# Editing a minibinder against the head-tail joining protein

Target, the head-tail joining protein: MSGAQIAAEVNAALAEASIATGDGVLTVTLLQPAVQPMSPWDSPAGAPIEHEVNAVISDYPLSMIDDTLIRQGDKRIMVSATGPAPKVNWRVISGGVNYAILRVREIGPGGVALYYELQARV

Starting binder, 63 residues: ETRIERARRAMRRLSRKFGIPYDDLLDAFEEAAKENFGKTPDSLTSSDLAYILAQALVKKASQ

Predicted complex (target, then binder):
């Protein structure tokens, strides 16, 4: 089974887990900043690019909160790898709340992402 | 029906769908609940249960 096939199964599992627990399908919006072209005639920044992806959101356990790296209120977000790879300079919107992405972990065997774990903060 | 009963029914369905033995999936789910929250799953929100269920599925699917 290929890494892409496994990532698709993980994406389906995220959706099934959300439906099964009574939350319905959970999606978040990843906000990708507009890419600045290197050409001088394509200078103006455009609107951020929006990507809807399957995701699951939880809090960090108290044992992990240290008030320097992980603060109370930070969100732990598991995001499907079937979409774009999120980066720290992106934002995530869930339930009308706009979070800064502080850290991204790629989870999967070398070079193949099954999902991304994000640390997010208002 | 409680949230944990719903999660167990979902685990039986997902066990069949992904070909993971139910007992293995249940063990991973309970381990994730203890590791992430240090308590029984019945006090967790639906989103927290979905998180640990997804984590358990990924762990077993990657083995």
């Amino acid at each position: 089974m290929s890494g892409a096939q496994i990532a698709a199964e993980v994406n389906a599992a995220l959706a099934e887990a959300s439906i099964a627990t009574g939350d319905g399908v959970l999606t978040v919006t990843l906000l990708q900043p507009a890419v600045q072209p290197m050409s001088p005639w394509d200078s103006p920044a455009g609107a951020p690019i929006e990507h809807e992806v399957n995701a699951v959101i939880s809090d960090y356990p108290l044992s992990m909160i240290d008030d320097t790296l992980i603060r109370q209120g930070d969100k732990r977000i598991m995001v499907s790898a079937t979409g774009p790879a999120p980066k720290v300079n992106w934002r995530v919107i869930s339930g009308g709340v706009n979070y800064a992405i502080l850290r991204v972990r790629e989870i999967g065997p070398g070079g193949v992402a099954l999902y991304y774990e994000l640390q997010a903060r208002v | 029906e409680t949230r944990i009963e719903r999660a167990r029914r979902a685990m039986r369905r997902l066990s069949r769908k992904f070909g993971i033995p139910y007992d293995d999936l249940l063990d991973a789910f309970e381990e994730a609940a203890k590791e992430n929250f240090g308590k029984t799953p019945d006090s967790l929100t639906s989103s927290d249960l979905a998180y640990i269920l997804a984590q358990a599925l990924v762990k077993k699917a990657s083995q």

The site combined a target helix, exposing Glu9 through Thr21, with strands carrying Val56, Ser58, Arg76, Met78, Tyr115 and Glu117. The binder's first helix lay along the target helix, its second reached target Arg76, and its third contacted both helix and strands.

All structures and binding changes here were predicted by computer, and none was measured experimentally. Each variant was made from, and compared with, the best design so far, called the reference.

## N36E

Binder Asn36, in helix 2, hydrogen-bonded to target Arg76. With glutamate there, predicted affinity was about the same, and the starting design stayed the reference. A salt bridge was chemically plausible, but the binder's placement was too uncertain to show one.

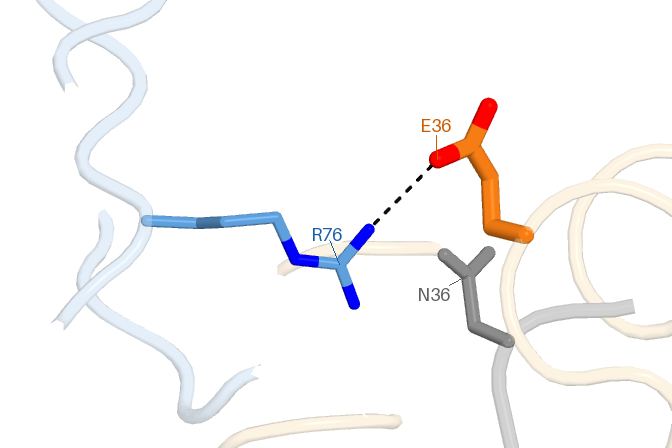
N36E beside target Arg76, with the old side chain in gray, the new one in orange and the target residue in blue. Here and below, any dashes link polar atoms that lie close in one sampled model; the description keeps to bonds found in a majority of the models.

## I4L/N36E/Y51W

Binder Ile4, in helix 1, had no consistent partner, while Asn36 bonded to target Arg76. In helix 3, binder Tyr51 lay against target Val56, Ser58, Arg76 and Met78 and hydrogen-bonded to Glu117.

Computed binding hardly moved, and the edits were dropped. Glu36 formed a salt bridge with target Arg76, and Trp51 extended to target Ile77, packing against Glu117 without the hydrogen bond. Gains and losses may have cancelled.

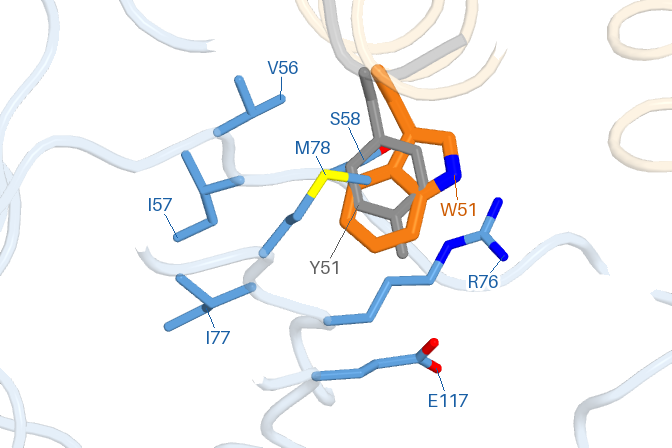
Y51W among target Val56, Ser58, Arg76, Ile77, Met78 and Glu117.

## K17F/L49W/Y51R

Binder Lys17, in helix 1, paired with target Glu16. In helix 3, Leu49 grazed target Thr21, and binder Tyr51 covered the strands around target Met78.

The modelled interface deteriorated, so the reference stood. No reliable binding geometry emerged. Removing the lysine's charge, adding bulk at 49 or putting arginine near target Arg76 could each have contributed.

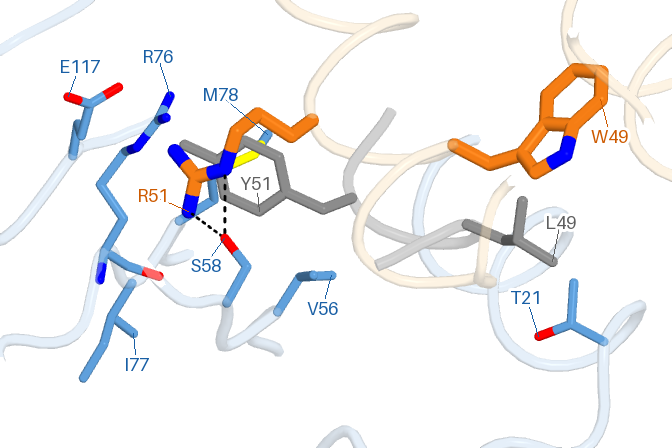
Y51R and L49W with target Thr21, Val56, Arg76, Met78 and Glu117.

## F18N/A54I/Q55K

Binder Phe18, in helix 1, rested against target Glu9, while binder Ala54 and Gln55, in helix 3, both touched target Met78.

Predicted affinity was much higher, and this variant became the reference. Ile54 reached target Ala13, Leu14, Met78 and Tyr115. Binder Lys55 retained target Met78 and added a salt bridge to Glu117, while binder Asn18 only brushed target Glu9. Some packing elsewhere was lost. The isoleucine probably filled a hydrophobic gap between the target's helix and strands, with lysine supplying a complementary charge, but their contributions were not separated.

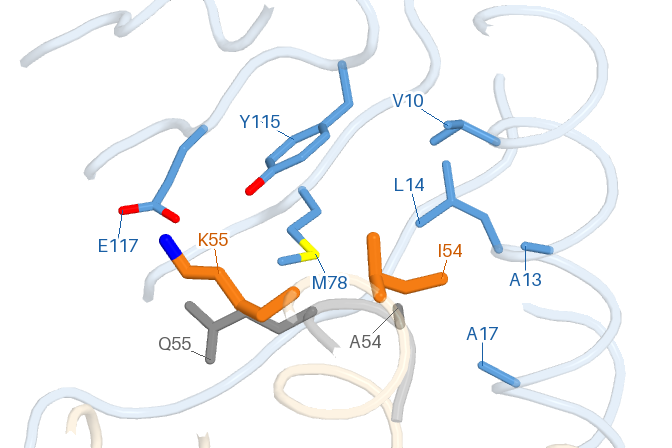
A54I and Q55K with target Ala13, Leu14, Met78, Tyr115 and Glu117.

## N36D/F37I/L53W

In binder helix 2, Asn36 skimmed target Pro61 and Arg76, and its neighbour Phe37 leaned on that arginine. Binder Leu53, in helix 3, contacted target Ala17.

Computed binding went down sharply, and the edits were discarded. The complex was too uncertain to interpret, although tryptophan may have crowded the target helix, or the aromatic ring beside target Arg76 may have been missed.

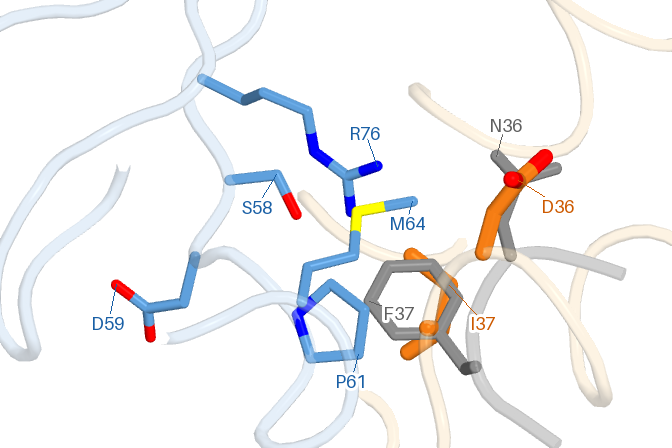
F37I and N36D near target Ser58, Asp59, Pro61, Met64 and Arg76.

## A10V

Binder Ala10, in helix 1, made only glancing contact with target Glu16 and Ala20. Predicted affinity increased with valine, which was carried forward.

Val10 packed against target Glu16, while binder Arg13 stopped doing so. The larger side chain likely closed a gap between the helices. Even a charged residue such as glutamate offers methylene groups for nonpolar packing.

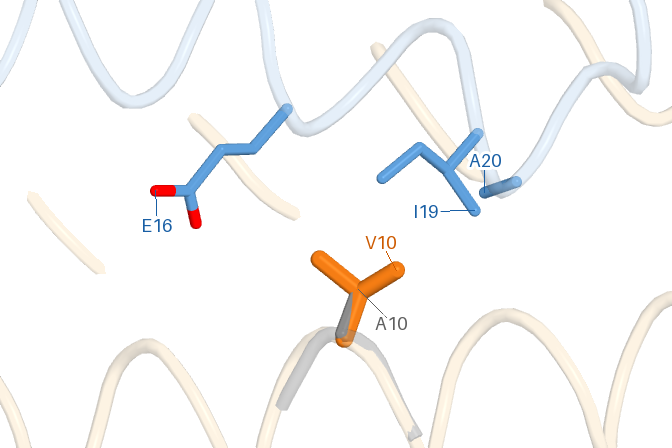
A10V facing target Glu16, Ile19 and Ala20.

## V10F/Y51W

Binder Val10 touched target Glu16. Binder Tyr51 lay on the strands and hydrogen-bonded to target Arg76 and Glu117.

The modelled interface improved, giving a new reference. Phe10 spread across target Ala13, Glu16, Ala17 and Ala20, and binder Trp51 covered target Val56, Ser58, Arg76, Ile77, Met78 and Glu117. Binder Ser46 gained a backbone hydrogen bond to target Thr21, against which binder Leu49 now packed too.

Alanines leave a shallow helix surface that can accommodate a ring. Since Y51W had appeared earlier without a net gain, Phe10 was a tempting explanation, but the accompanying edits and background differed.

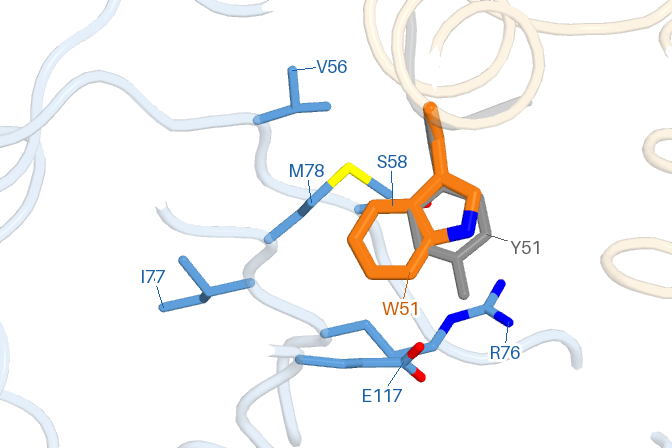
Y51W against target Val56, Ser58, Arg76, Ile77, Met78 and Glu117.

## L14V/L57I

Binder Leu14, in helix 1, lightly touched target Ala13, and binder Leu57, in helix 3, sat against target Val10.

The pair was expected to hurt binding and was not kept. Val14 had no lasting target contact, and Ile57 only grazed target Ala13. Both replacements branch close to the backbone, which may have suited these helices and their packing less well than leucine.

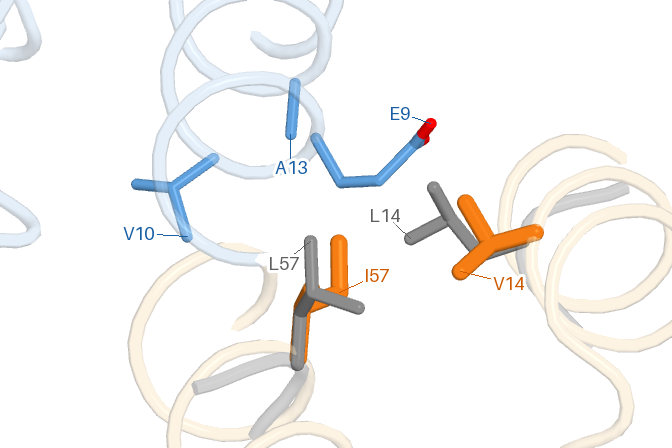
L57I and L14V near target Glu9, Val10 and Ala13.

## R6Q/I54V/L57I

Binder Arg6, in helix 1, hydrogen-bonded to the backbone of target Ala20 and Thr21. Binder Ile54 contacted target Ala13, Leu14 and Met78, and binder Leu57 met target Val10.

Predicted affinity decreased greatly, leaving the reference in place. Gln6 lacked the backbone bonds, and Val54 no longer reached target Ala13, although binder Ile57 did. Binder Ser46 also lost its backbone bond to target Thr21. A looser hold on the end of the target helix and poorer filling at 54 were both plausible causes.

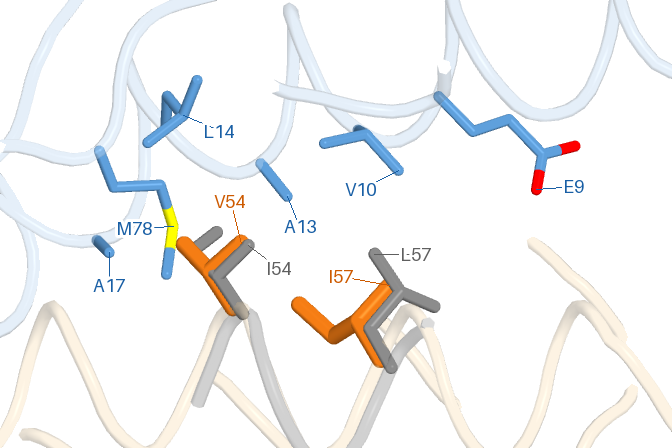
I54V and L57I with target Val10, Ala13, Leu14 and Met78.

## L49V

Binder Leu49 rested on target Thr21. Shortening it to valine made predicted affinity much lower, so leucine stayed.

Val49 still touched the threonine, but the backbone bond from binder Ser46 to that residue disappeared. Binder Lys55 also lost its packing with target Met78, as did binder Val58 with target Val10. Leucine may therefore have helped seat the whole of helix 3.

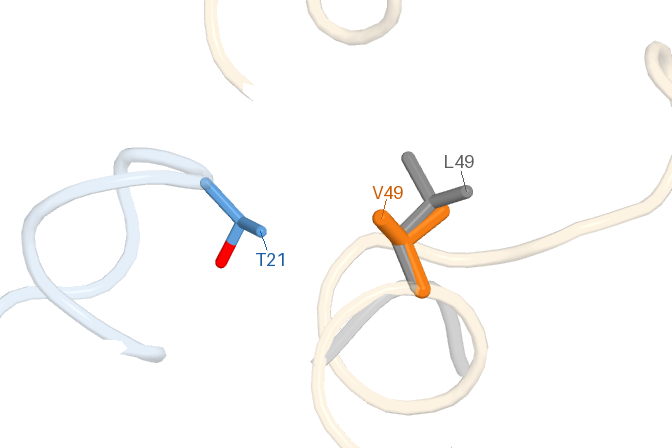
L49V beside target Thr21.

## L14A/L49H/S62A

Binder Leu14 brushed target Ala13, and binder Leu49 packed against target Thr21. At the end of binder helix 3, Ser62 just reached target Ile6, Pro109 and Leu114.

The modelled interface deteriorated markedly, and the variant was dropped. Neither Ala14 nor His49 held a target contact, Ala62 only skimmed target Ile6, and binder Arg6 lost its bond to target Thr21. This fitted the earlier losses on replacing these leucines, without singling out either.

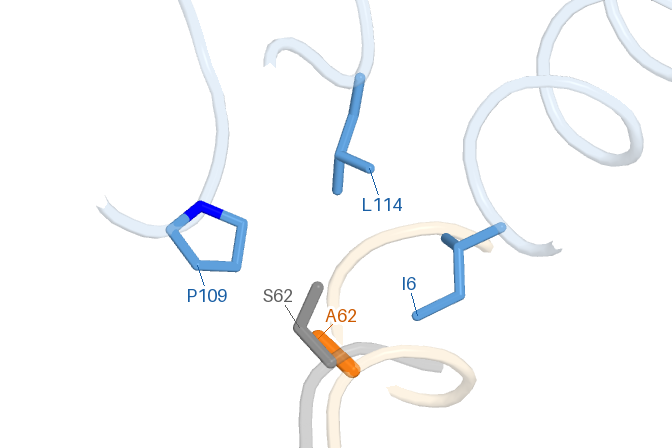
S62A near target Ile6, Pro109 and Leu114.

## F10M/W51P/A61Y

Binder Phe10 covered the target helix from Ala13 to Ala20, and binder Trp51 covered the strands. Binder Ala61, late in helix 3, touched target Ile6.

These edits were expected to hurt badly and were rejected. The binder could not be placed with confidence. Proline was the natural suspect, since it removes the large ring and disrupts helical hydrogen bonding, but it was not tested alone.

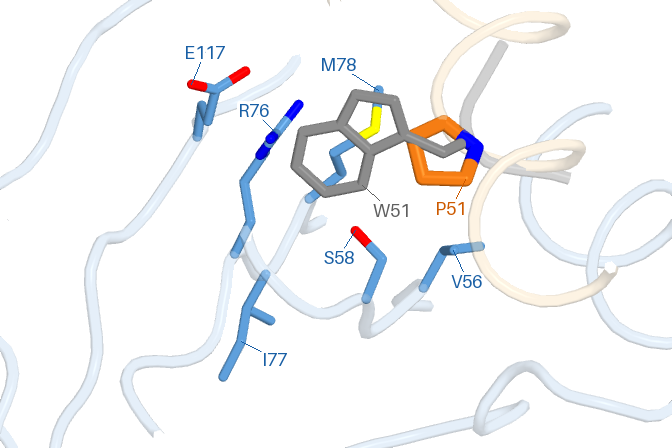
W51P with target Val56, Ser58, Arg76, Ile77, Met78 and Glu117.

## P21E

Binder Pro21 sat in a loop with no regular target contact. Glutamate left computed binding essentially unchanged and was not adopted. It found no partner either, which probably explained the indifference, although binder Asn18 picked up target Met1.

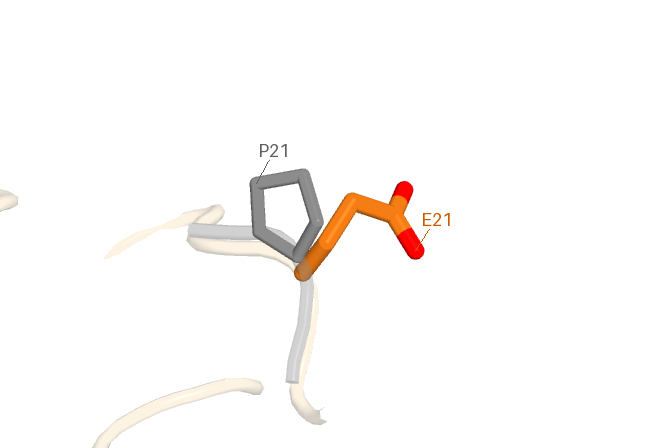
P21E, with no target residue near enough to be drawn.

## S47H/A61K

Binder Ser47, early in helix 3, hydrogen-bonded to target Asp23 through backbone and side chain, and binder Ala61 touched target Ile6.

Predicted affinity stayed level, so the reference was retained. His47 bonded to target Asp23 and leaned on Thr21. Binder Lys61 reached target Met1 and Ile6 and formed a salt bridge with Glu9. Losses elsewhere, including binder Arg6's bond to target Thr21, may have offset these additions.

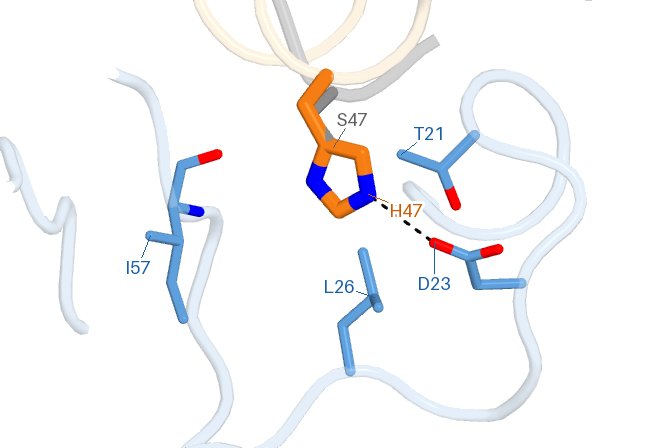
S47H with target Thr21, Asp23, Leu26 and Ile57.

## A61L

Binder Ala61, against target Ile6, was next changed alone to leucine. Computed binding went up, and the edit joined the reference.

Leu61 contacted both Met1 and Ile6 of the target, probably burying more nonpolar surface near its N-terminus. Lysine had reached them too, but carried a charge and came with a second edit.

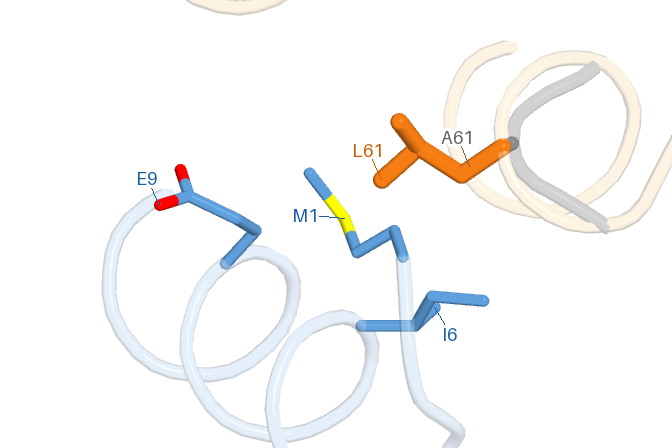
A61L next to target Met1, Ile6 and Glu9.

## N36P/L53A/L61F

Binder Asn36 lay just within reach of target Pro61 and Arg76, and binder Leu53 grazed target Thr21. Binder Leu61 contacted target Met1 and Ile6.

The modelled interface was about as good as before, and the edits were left out. Pro36 remained marginal, Ala53 lost contact, and Phe61 added target Glu9. Binder helix 1 gained packing with target Ile19, while binder Lys17 lost its salt bridge and Ser46 its backbone bond, suggesting an even trade.

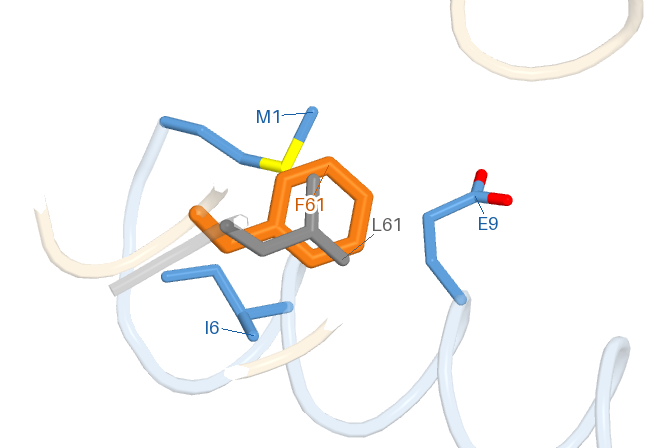
L61F next to target Met1, Ile6 and Glu9.

## T45N/D48E/L53I

Binder Thr45, in the loop before helix 3, had no stable target partner. Binder Asp48 hydrogen-bonded to target Ser58, and binder Leu53 brushed target Thr21.

Together the edits were expected to help, and all were kept. Asn45 still had no partner, while Glu48 and Ile53 only lightly touched target Ser58 and Thr21, respectively. Those contacts did not explain the gain. Binder Ser47 gained a backbone hydrogen bond to target Asp23, so the start of helix 3 may have settled differently.

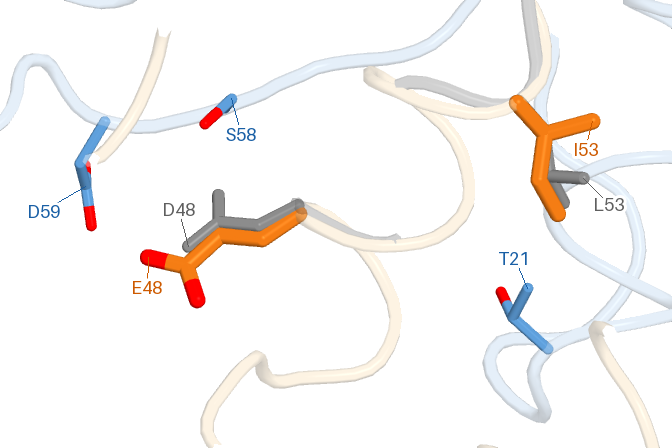
D48E and L53I with target Thr21, Ser58 and Asp59.

## R13H

Binder Arg13, in helix 1, formed a salt bridge with target Glu16. Predicted affinity was similar with histidine, and arginine stayed. His13 made no persistent target contact, which suggested that this salt bridge contributed little.

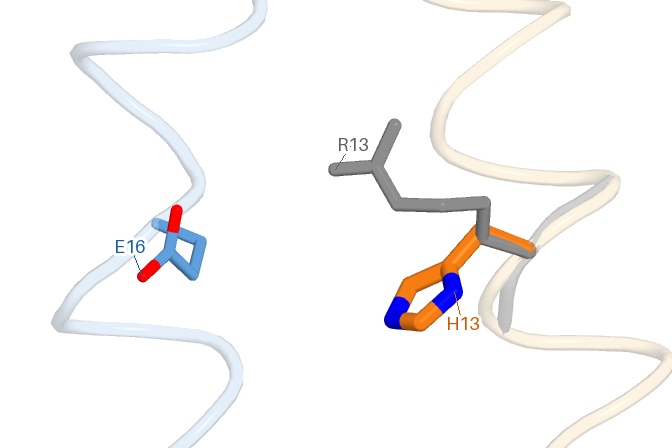
R13H near target Glu16.

## The final design

The best design carried A10F/F18N/T45N/D48E/Y51W/L53I/A54I/Q55K/A61L. Its interface was confidently modelled, and its predicted affinity was much higher than that of the start.

Final sequence: ETRIERARRFMRRLSRKNGIPYDDLLDAFEEAAKENFGKTPDSLNSSELAWIIIKALVKKLSQ

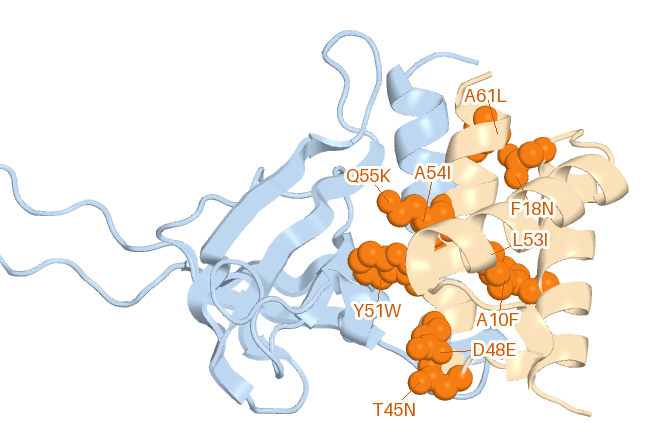
The final complex, with the target in pale blue, the binder in pale orange and side chains that differ from the start as orange spheres.

## What the predictions favored

The predictions favored substantial nonpolar side chains along the target helix: phenylalanine at binder position 10 over the alanine-rich face, isoleucine at 54 between helix and strands, and leucine at 61 against target Ile6. Only positions 10 and 61 showed gains from single edits, with valine and leucine respectively. On the strand side, the favored design placed tryptophan at 51, lysine at 55 opposite target Glu117, and the unedited Val58 against target Val10 and Tyr115.

Polar contacts held the end of the target helix and its adjoining loop, with binder Arg6, Ser46 and Ser47 bonding to target Ala20, Thr21 and Asp23. Beside them, leucine at binder position 49 was strongly preferred to valine.

The predictions also argued against combinations that shortened binder residues 6, 14 or 54, or placed arginine or proline at 51, tryptophan at 53 or isoleucine at 57, though individual blame remained uncertain. Variants that added or removed salt bridges at 13, 36 or 61 barely shifted computed binding, so close nonpolar fit and backbone hydrogen bonds appeared to matter more than extra charge pairs.